Scientist: The starting design is a 77-residue minibinder against ribosome-binding factor A from the Parcubacteria group.

Target: MSERMVKVNELILQQLGGVINEEVEFPAGALATIVSVSTSPDLHYAQVKLSVFPEDQADYVVHKMNLLAKRLQAALAEKIVLRNLPKLKFVLDKSEDQAEDIERVLDRIKAELGE

Starting binder: MSEEETREKLIRLLELYIEEFELYKKMVEKGMIPIDPALIILGGIPNKRINGSGSTSSAEVDEFIAQLKEYLEEVKQ

Co-folded model of the target and the binder:
């Protein structure tokens, strides 16, 4: 994995949550977490894994995010200074434990703060 | 899945999200670049967007934490 791909993953993960919160209103009651970002080796796509609760909303949320992907990429480009920001592709995290997904995110934040 | 089991799971998730944003706030207050901003997509819950046209301030994060805590209390009854 290239250092550029790692950097792009980190930049997207840092900023995408705020972009979604600014750009999107969902009428359905759903809670989602960005679990991970993985940029393809050709830098054309960034796969964004989402954890969604309740589970019966998961397909709707993922579908809706993919319909908005161009809009979200454009808004993300205003916050990240990169020549070639990859296109976003949203997928569902197949873990059946949404709390565990969030706990992993918390562990990464705590590790950063413990420095 | 029973209604009680669903409510308990929602309570736990909201508690974890609140903790996440409190840690995010600490990163912002220390002048750190936040690395793992997790976003809660809250449909149907009254919220105010975190302002992303400029930098995210600790005050903006506090407002969102307050909204999460208010919703948590509603779910708990």

How does it sit?

Colleague: All structures and binding effects here are computed predictions, not measurements. The binder's first helix lies along the target helix running from Gln98 to Leu113, and also reaches target Leu31, Thr33 and Phe53. Its loop and strands cover a neighboring surface that includes target Gly17, Ile20 and Phe26.

Scientist: What happens on changing the binder's glutamate 19 to aspartate and glycine 52 to proline?

Colleague: The pair is predicted to be tolerated, without gain, so the starting design stays. The shorter Asp19 still meets target Leu106 but loses the salt bridge to target Lys110. Binder position 52 has no lasting contact either way.

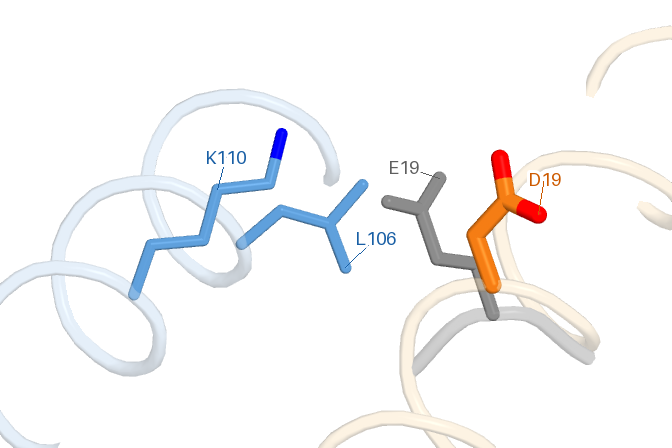
Glutamate 19 to aspartate, with the old side chain gray, the new one orange, and target Leu106 and Lys110 blue. Dashes in these pictures mark polar contacts in a single prediction; only those that persist from model to model count as bonds in the text.

Scientist: And lysine 9 to methionine, leucine 16 to valine and proline 37 to serine?

Colleague: This design scores below the start. Binder Lys9 originally rests on target Phe53, Leu16 on target Ala99, Ile102 and Glu103, and Pro37 grazes target Leu13. The altered binder cannot be placed reliably, so there are no new contacts to explain the loss.

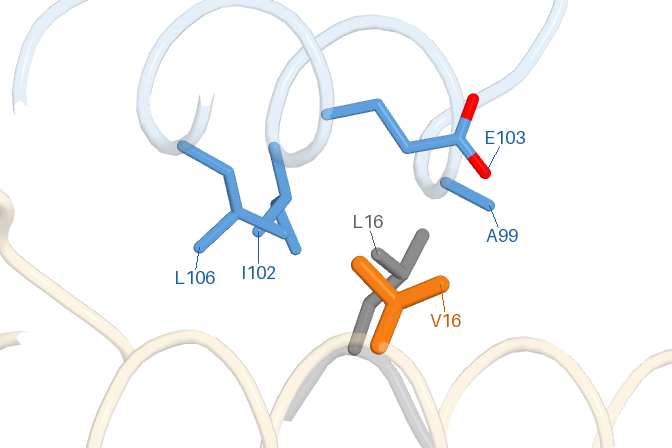
Leucine 16 to valine beside target Ala99, Ile102, Glu103 and Leu106.

Scientist: What about glycine 54 to asparagine?

Colleague: The predicted effect is neutral, and the start remains the best design so far. This loop position goes from no settled contact to brushing target Gln14 and Gly18, while the binder's first strand trades some contacts for another.

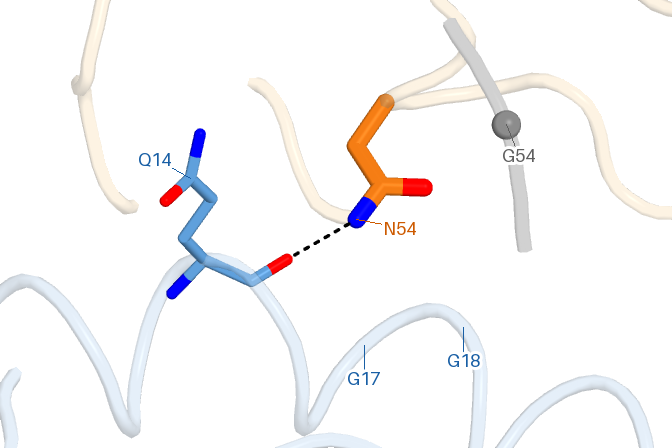
Glycine 54 to asparagine near target Gln14, Gly17 and Gly18, with the old binder overlaid on the new pose.

Scientist: Leucine 13 to isoleucine, proline 37 to leucine and glycine 43 to glutamate?

Colleague: Together they are predicted to be damaging. Beforehand, binder Leu13 nestles among target Phe53, Gln98 and Ala99, while Pro37 and Gly43 make only glancing contact. Afterward, no dependable arrangement emerges. Isoleucine branches nearer the backbone and may fit poorly, but its effect is not isolated.

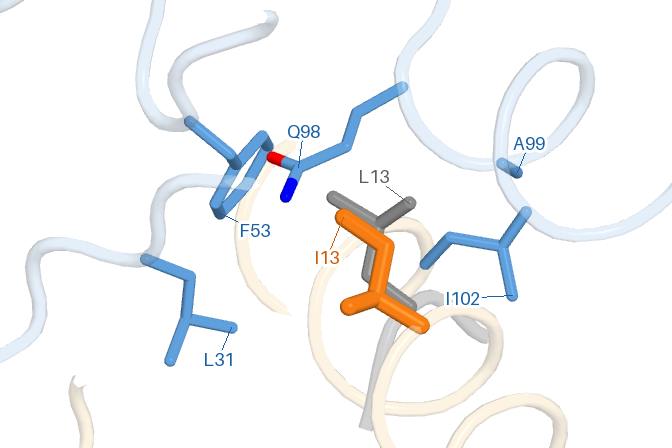
Leucine 13 to isoleucine among target Leu31, Phe53, Gln98, Ala99 and Ile102.

Scientist: How does glycine 43 to glutamine fare?

Colleague: It is predicted to improve binding and is carried forward. Glycine in this first-strand position skims target residues 26 to 30; glutamine lightly touches target Asn21, Phe26, Ala30 and Leu31. Such faint contacts do not explain the gain.

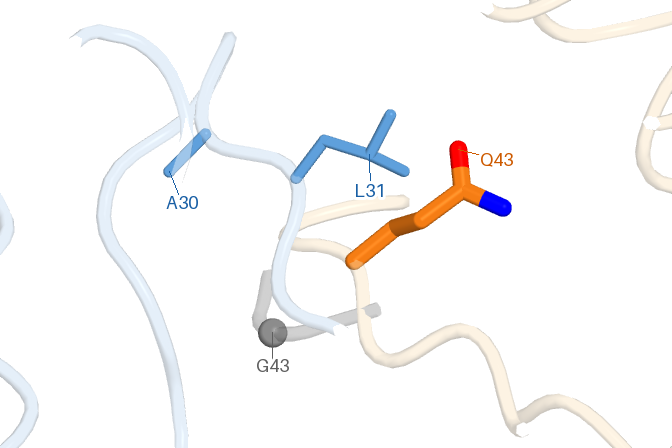
Glycine 43 to glutamine near target Ala30 and Leu31, with the old binder overlaid on the new pose.

Scientist: What of leucine 10 to arginine, leucine 16 to glutamine, tyrosine 17 to phenylalanine and isoleucine 50 to phenylalanine?

Colleague: The predicted effect is negative, so they are dropped. The binder shifts. Its Arg10 gives up target Leu31 and hydrogen-bonds to the backbone of target Gly29, while Gln16 leaves target Ala99 and Ile102 and bonds to target Asp107. Binder Phe17 lacks the hydroxyl that bonded to target Thr33, and position 50 loses a faint contact. The new polar interactions may not repay what is lost.

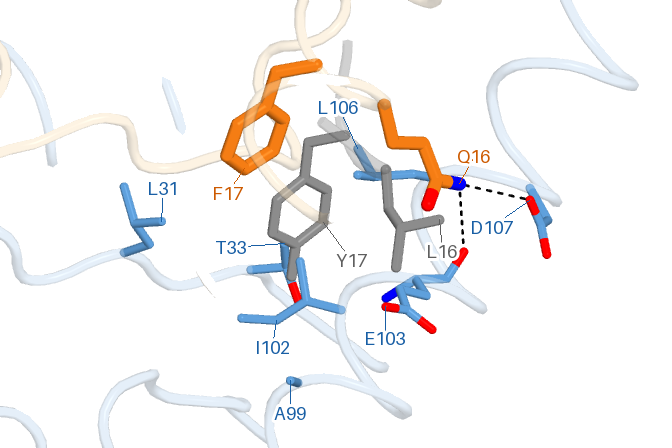
Tyrosine 17 to phenylalanine and leucine 16 to glutamine, with target Thr33, Ile102, Leu106 and Asp107.

Scientist: And glutamate 20 to arginine?

Colleague: It is predicted to impair binding and is not kept. Both side chains lie against target Val105 and Leu106 from the first helix, so the contacts leave the cost of this charge reversal unexplained.

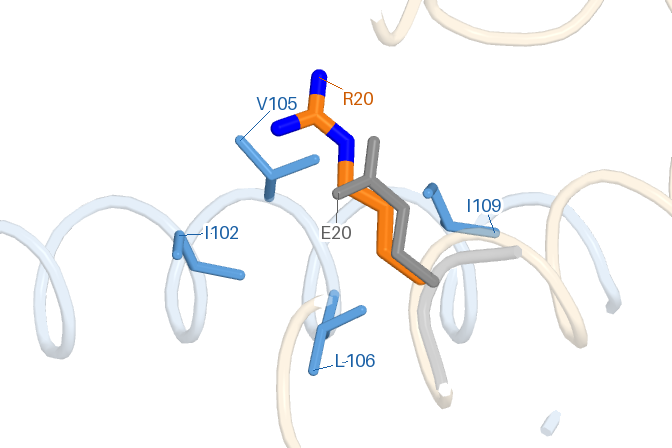
Glutamate 20 to arginine beside target Ile102, Val105, Leu106 and Ile109.

Scientist: Threonine 6 to glutamine with arginine 49 to lysine?

Colleague: That scores below the best design so far. Binder Lys49, on the second strand, swaps a light touch on target Asn21 for a salt bridge to target Glu22, but Gln6 largely loses threonine's contact with target Phe53. That loss may outweigh the bridge.

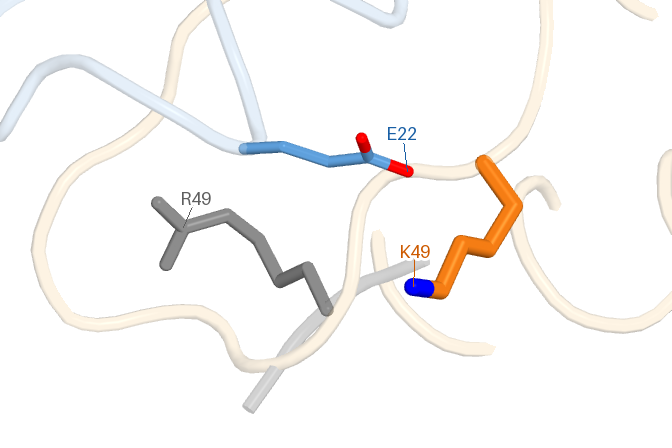
Arginine 49 to lysine near target Glu22, with the old binder overlaid on the new pose.

Scientist: What about leucine 39 to valine, isoleucine 41 to phenylalanine, arginine 49 to lysine and asparagine 51 to methionine?

Colleague: These are predicted to stabilize the complex, and all are kept. Each position previously only grazed the target. Binder Phe41 now sits among target Gly17, Ile20, Asn21, Phe26, Ala32 and Ile34. Binder Val39 and Phe41 form backbone hydrogen bonds with target Ile34 and Ala32 respectively, and Lys49 and Met51 settle against target Asn21. An aromatic ring filling a largely nonpolar pocket plausibly supports this strand pairing, though the credit belongs to the group.

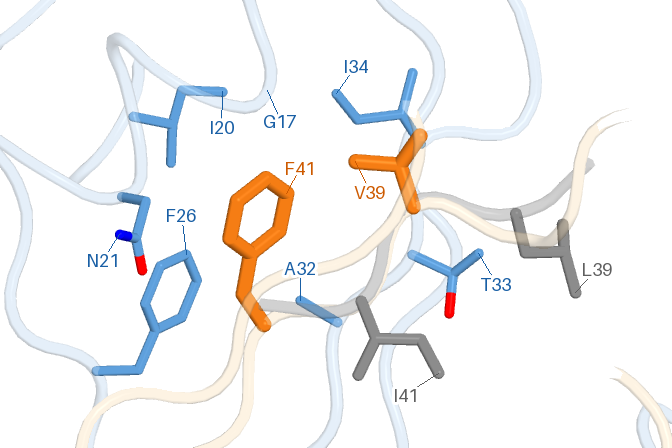
Isoleucine 41 to phenylalanine and leucine 39 to valine, with target Gly17, Ile20, Phe26, Ala32 and Ile34.

Scientist: Threonine 6 to glutamine, glutamate 20 to arginine and serine 55 to methionine?

Colleague: The combination is predicted to destabilize the complex and is set aside. Binder Gln6 keeps target Pro54 but loses target Phe53, Arg20 adds target Val105, and position 55 stays disengaged. Losing the aromatic contact could contribute, as could the charge reversal.

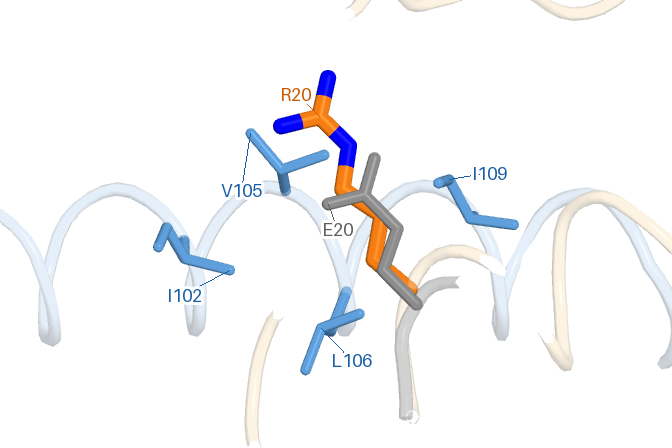
Glutamate 20 to arginine facing target Ile102, Val105, Leu106 and Ile109.

Scientist: And glutamate 20 to arginine alone, on the best design so far?

Colleague: It is predicted to be strongly damaging. Arginine touches target Leu106 just as glutamate does. Elsewhere, binder Ile35 loses target Arg108 and Ile109, and Gln43 no longer rests on target Phe26, suggesting an indirect cost.

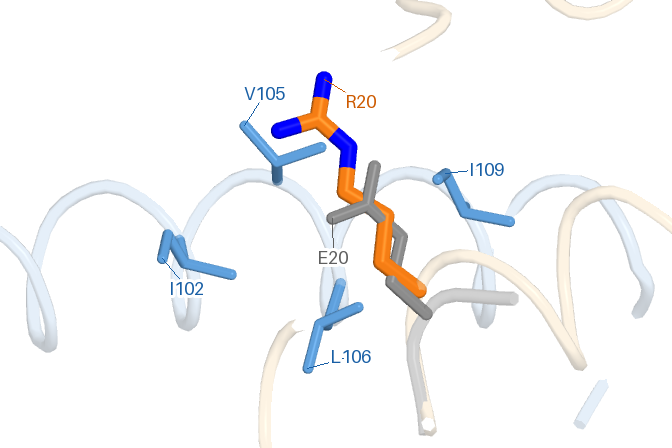
Glutamate 20 to arginine, with target Ile102, Val105, Leu106 and Ile109.

Scientist: How about threonine 6 to glutamine, isoleucine 40 to valine and isoleucine 45 to proline?

Colleague: The predicted effect is positive, making this the best design so far. The local contacts do not show why: binder Gln6 loses target Phe53, Val40 loosens against target Leu31, and position 45 remains uninvolved. The benefit may lie elsewhere, as binder Tyr24 reaches target Ile109 and Lys49 forms a salt bridge with target Glu25.

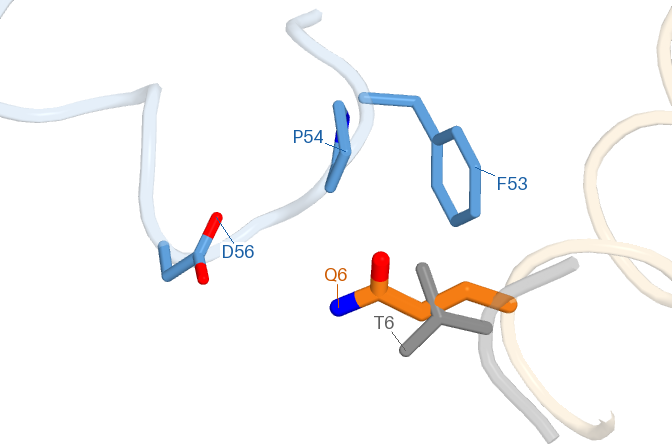
Threonine 6 to glutamine beside target Phe53, Pro54 and Asp56.

Scientist: Arginine 12 to histidine, valine 40 to serine and glutamine 43 to asparagine?

Colleague: This design scores far below the best design so far. Binder His12, shorter and mostly uncharged, loses the salt bridge to target Glu103. Binder Ser40 loses a slight contact with target Leu31. Binder Asn43 retains the backbone bonds but loses the hydrogen bond to target Glu25 and the contact with target Pro27. Reduced reach is a plausible cause.

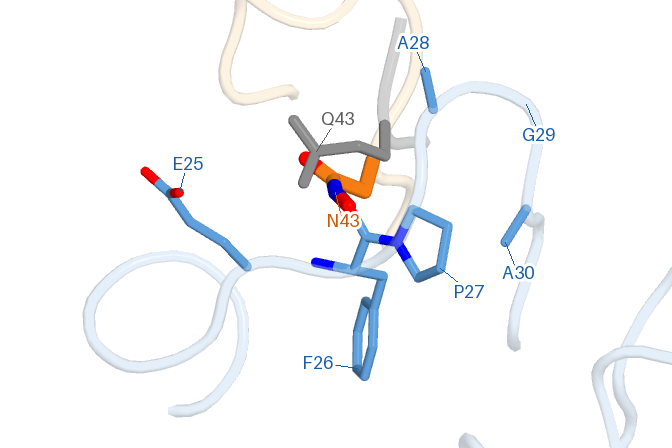
Glutamine 43 to asparagine along target Glu25 through Ala30.

Scientist: What about glutamate 20 to arginine with alanine 38 to valine?

Colleague: The pair is predicted to be advantageous, and both are kept. Where alanine hardly reached the target, Val38 in the binder's loop rests on target Thr33 and Val35. Binder Arg20 adds target Val105, and Ile35 regains target Arg108 and Ile109. Since arginine alone was unfavorable in earlier designs, valine may supply the gain, but it is never tested separately and the background has changed.

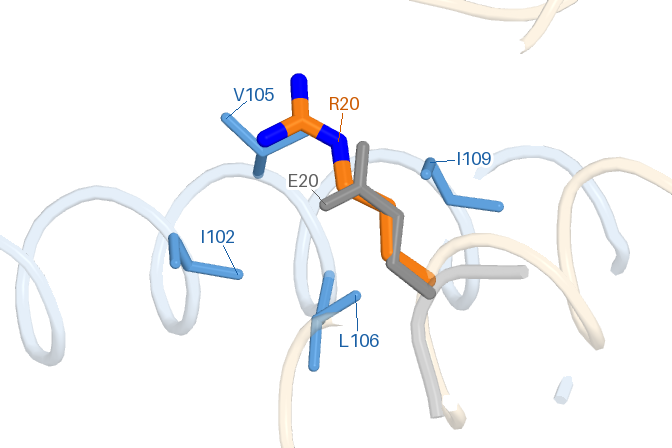
Glutamate 20 to arginine opposite target Ile102, Val105, Leu106 and Ile109.

Scientist: Glycine 44 to lysine, serine 55 to methionine and threonine 56 to alanine?

Colleague: This scores above the best design so far and replaces it. Binder Met55 trades serine's hydrogen bond to target Gln14 for broader contact across target Glu10, Leu13 and Gln14. Binder Lys44 and Ala56 have no stable partners. The long, flexible methionine may suit this helical surface, although it failed to engage in an earlier design.

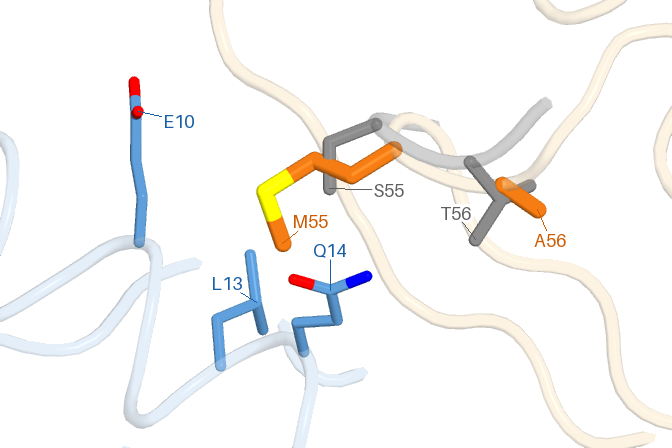
Serine 55 to methionine and threonine 56 to alanine near target Glu10, Leu13 and Gln14.

Scientist: And aspartate 36 to glutamate, phenylalanine 41 to glutamine and methionine 55 to leucine?

Colleague: They are predicted to impair binding greatly and are discarded. Binder Glu36 loses the salt bridge to target Arg108, and Leu55 loses methionine's contacts. Binder Gln41 hydrogen-bonds to the backbone of target Val24 and Phe26 but vacates most of the pocket, probably a poor exchange for a buried ring.

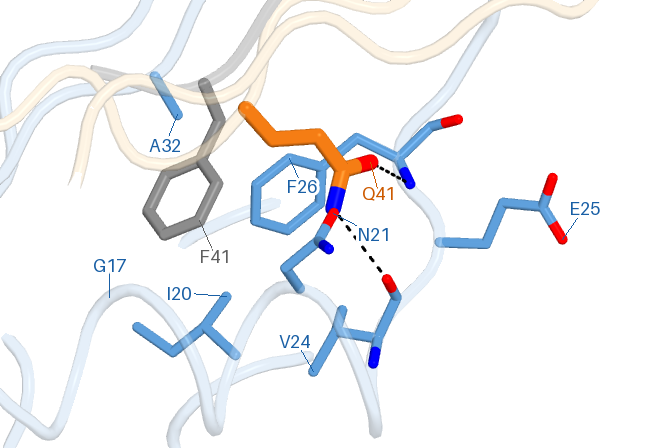
Phenylalanine 41 to glutamine among target Gly17, Ile20, Val24, Phe26 and Ala32.

Scientist: Tyrosine 17 to leucine, methionine 27 to tyrosine and phenylalanine 41 to alanine?

Colleague: The predicted effect is strongly negative. Binder Leu17 loses target Thr33, hydrogen bond included, while Tyr27 keeps methionine's neighbors and adds a bond to target Glu112. Binder Ala41 preserves its backbone pairing, but of the pocket's packing only that with target Phe26 survives. This suggests that pairing cannot substitute for filling the pocket.

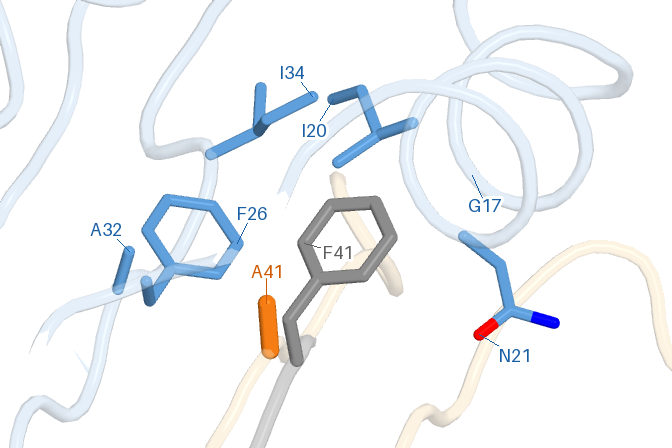
Phenylalanine 41 to alanine among target Gly17, Ile20, Asn21, Phe26, Ala32 and Ile34.

Scientist: Which design is best overall?

Colleague: The one that gained Lys44, Met55 and Ala56, which is predicted to improve binding greatly over the start. It also carries the binder replacements Gln6, Arg20, Val38, Val39, Val40, Phe41, Gln43, Pro45, Lys49 and Met51.

Its sequence: MSEEEQREKLIRLLELYIERFELYKKMVEKGMIPIDPVVVFLQKPPNKKIMGSGMASSAEVDEFIAQLKEYLEEVKQ

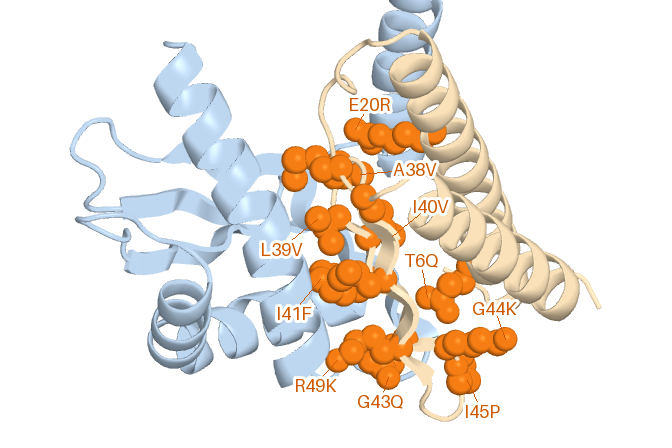
The whole final complex, with the target pale blue, the binder pale orange, and side chains that differ from the start as orange spheres.

Scientist: So what does this target want from a binder?

Colleague: The predictions favor a strand paired with the target's backbone, with compact nonpolar residues at binder positions 38 and 39, a large aromatic at 41, and glutamine at 43 reaching target Glu25 and Phe26. Nearby, binder Lys49 pairs with target Glu25, and Met51 and Met55 cover the adjoining target helix.

On the binder's helix, they favor nonpolar Leu13, Leu16, Leu23 and Met27, with Tyr17 bonding to target Thr33. Salt bridges join binder Arg12 to target Glu103 and binder Asp36 to target Arg108, while the one from binder Glu19 appears dispensable.

They disfavor designs with a small or polar residue at binder position 41, shorter side chains at 12 and 43, or substitutes for Leu13, Leu16 and Tyr17. Arginine at 20 is unfavorable when introduced alone, despite appearing in the best design. Most replacements came in groups, so most of these preferences remain inferences.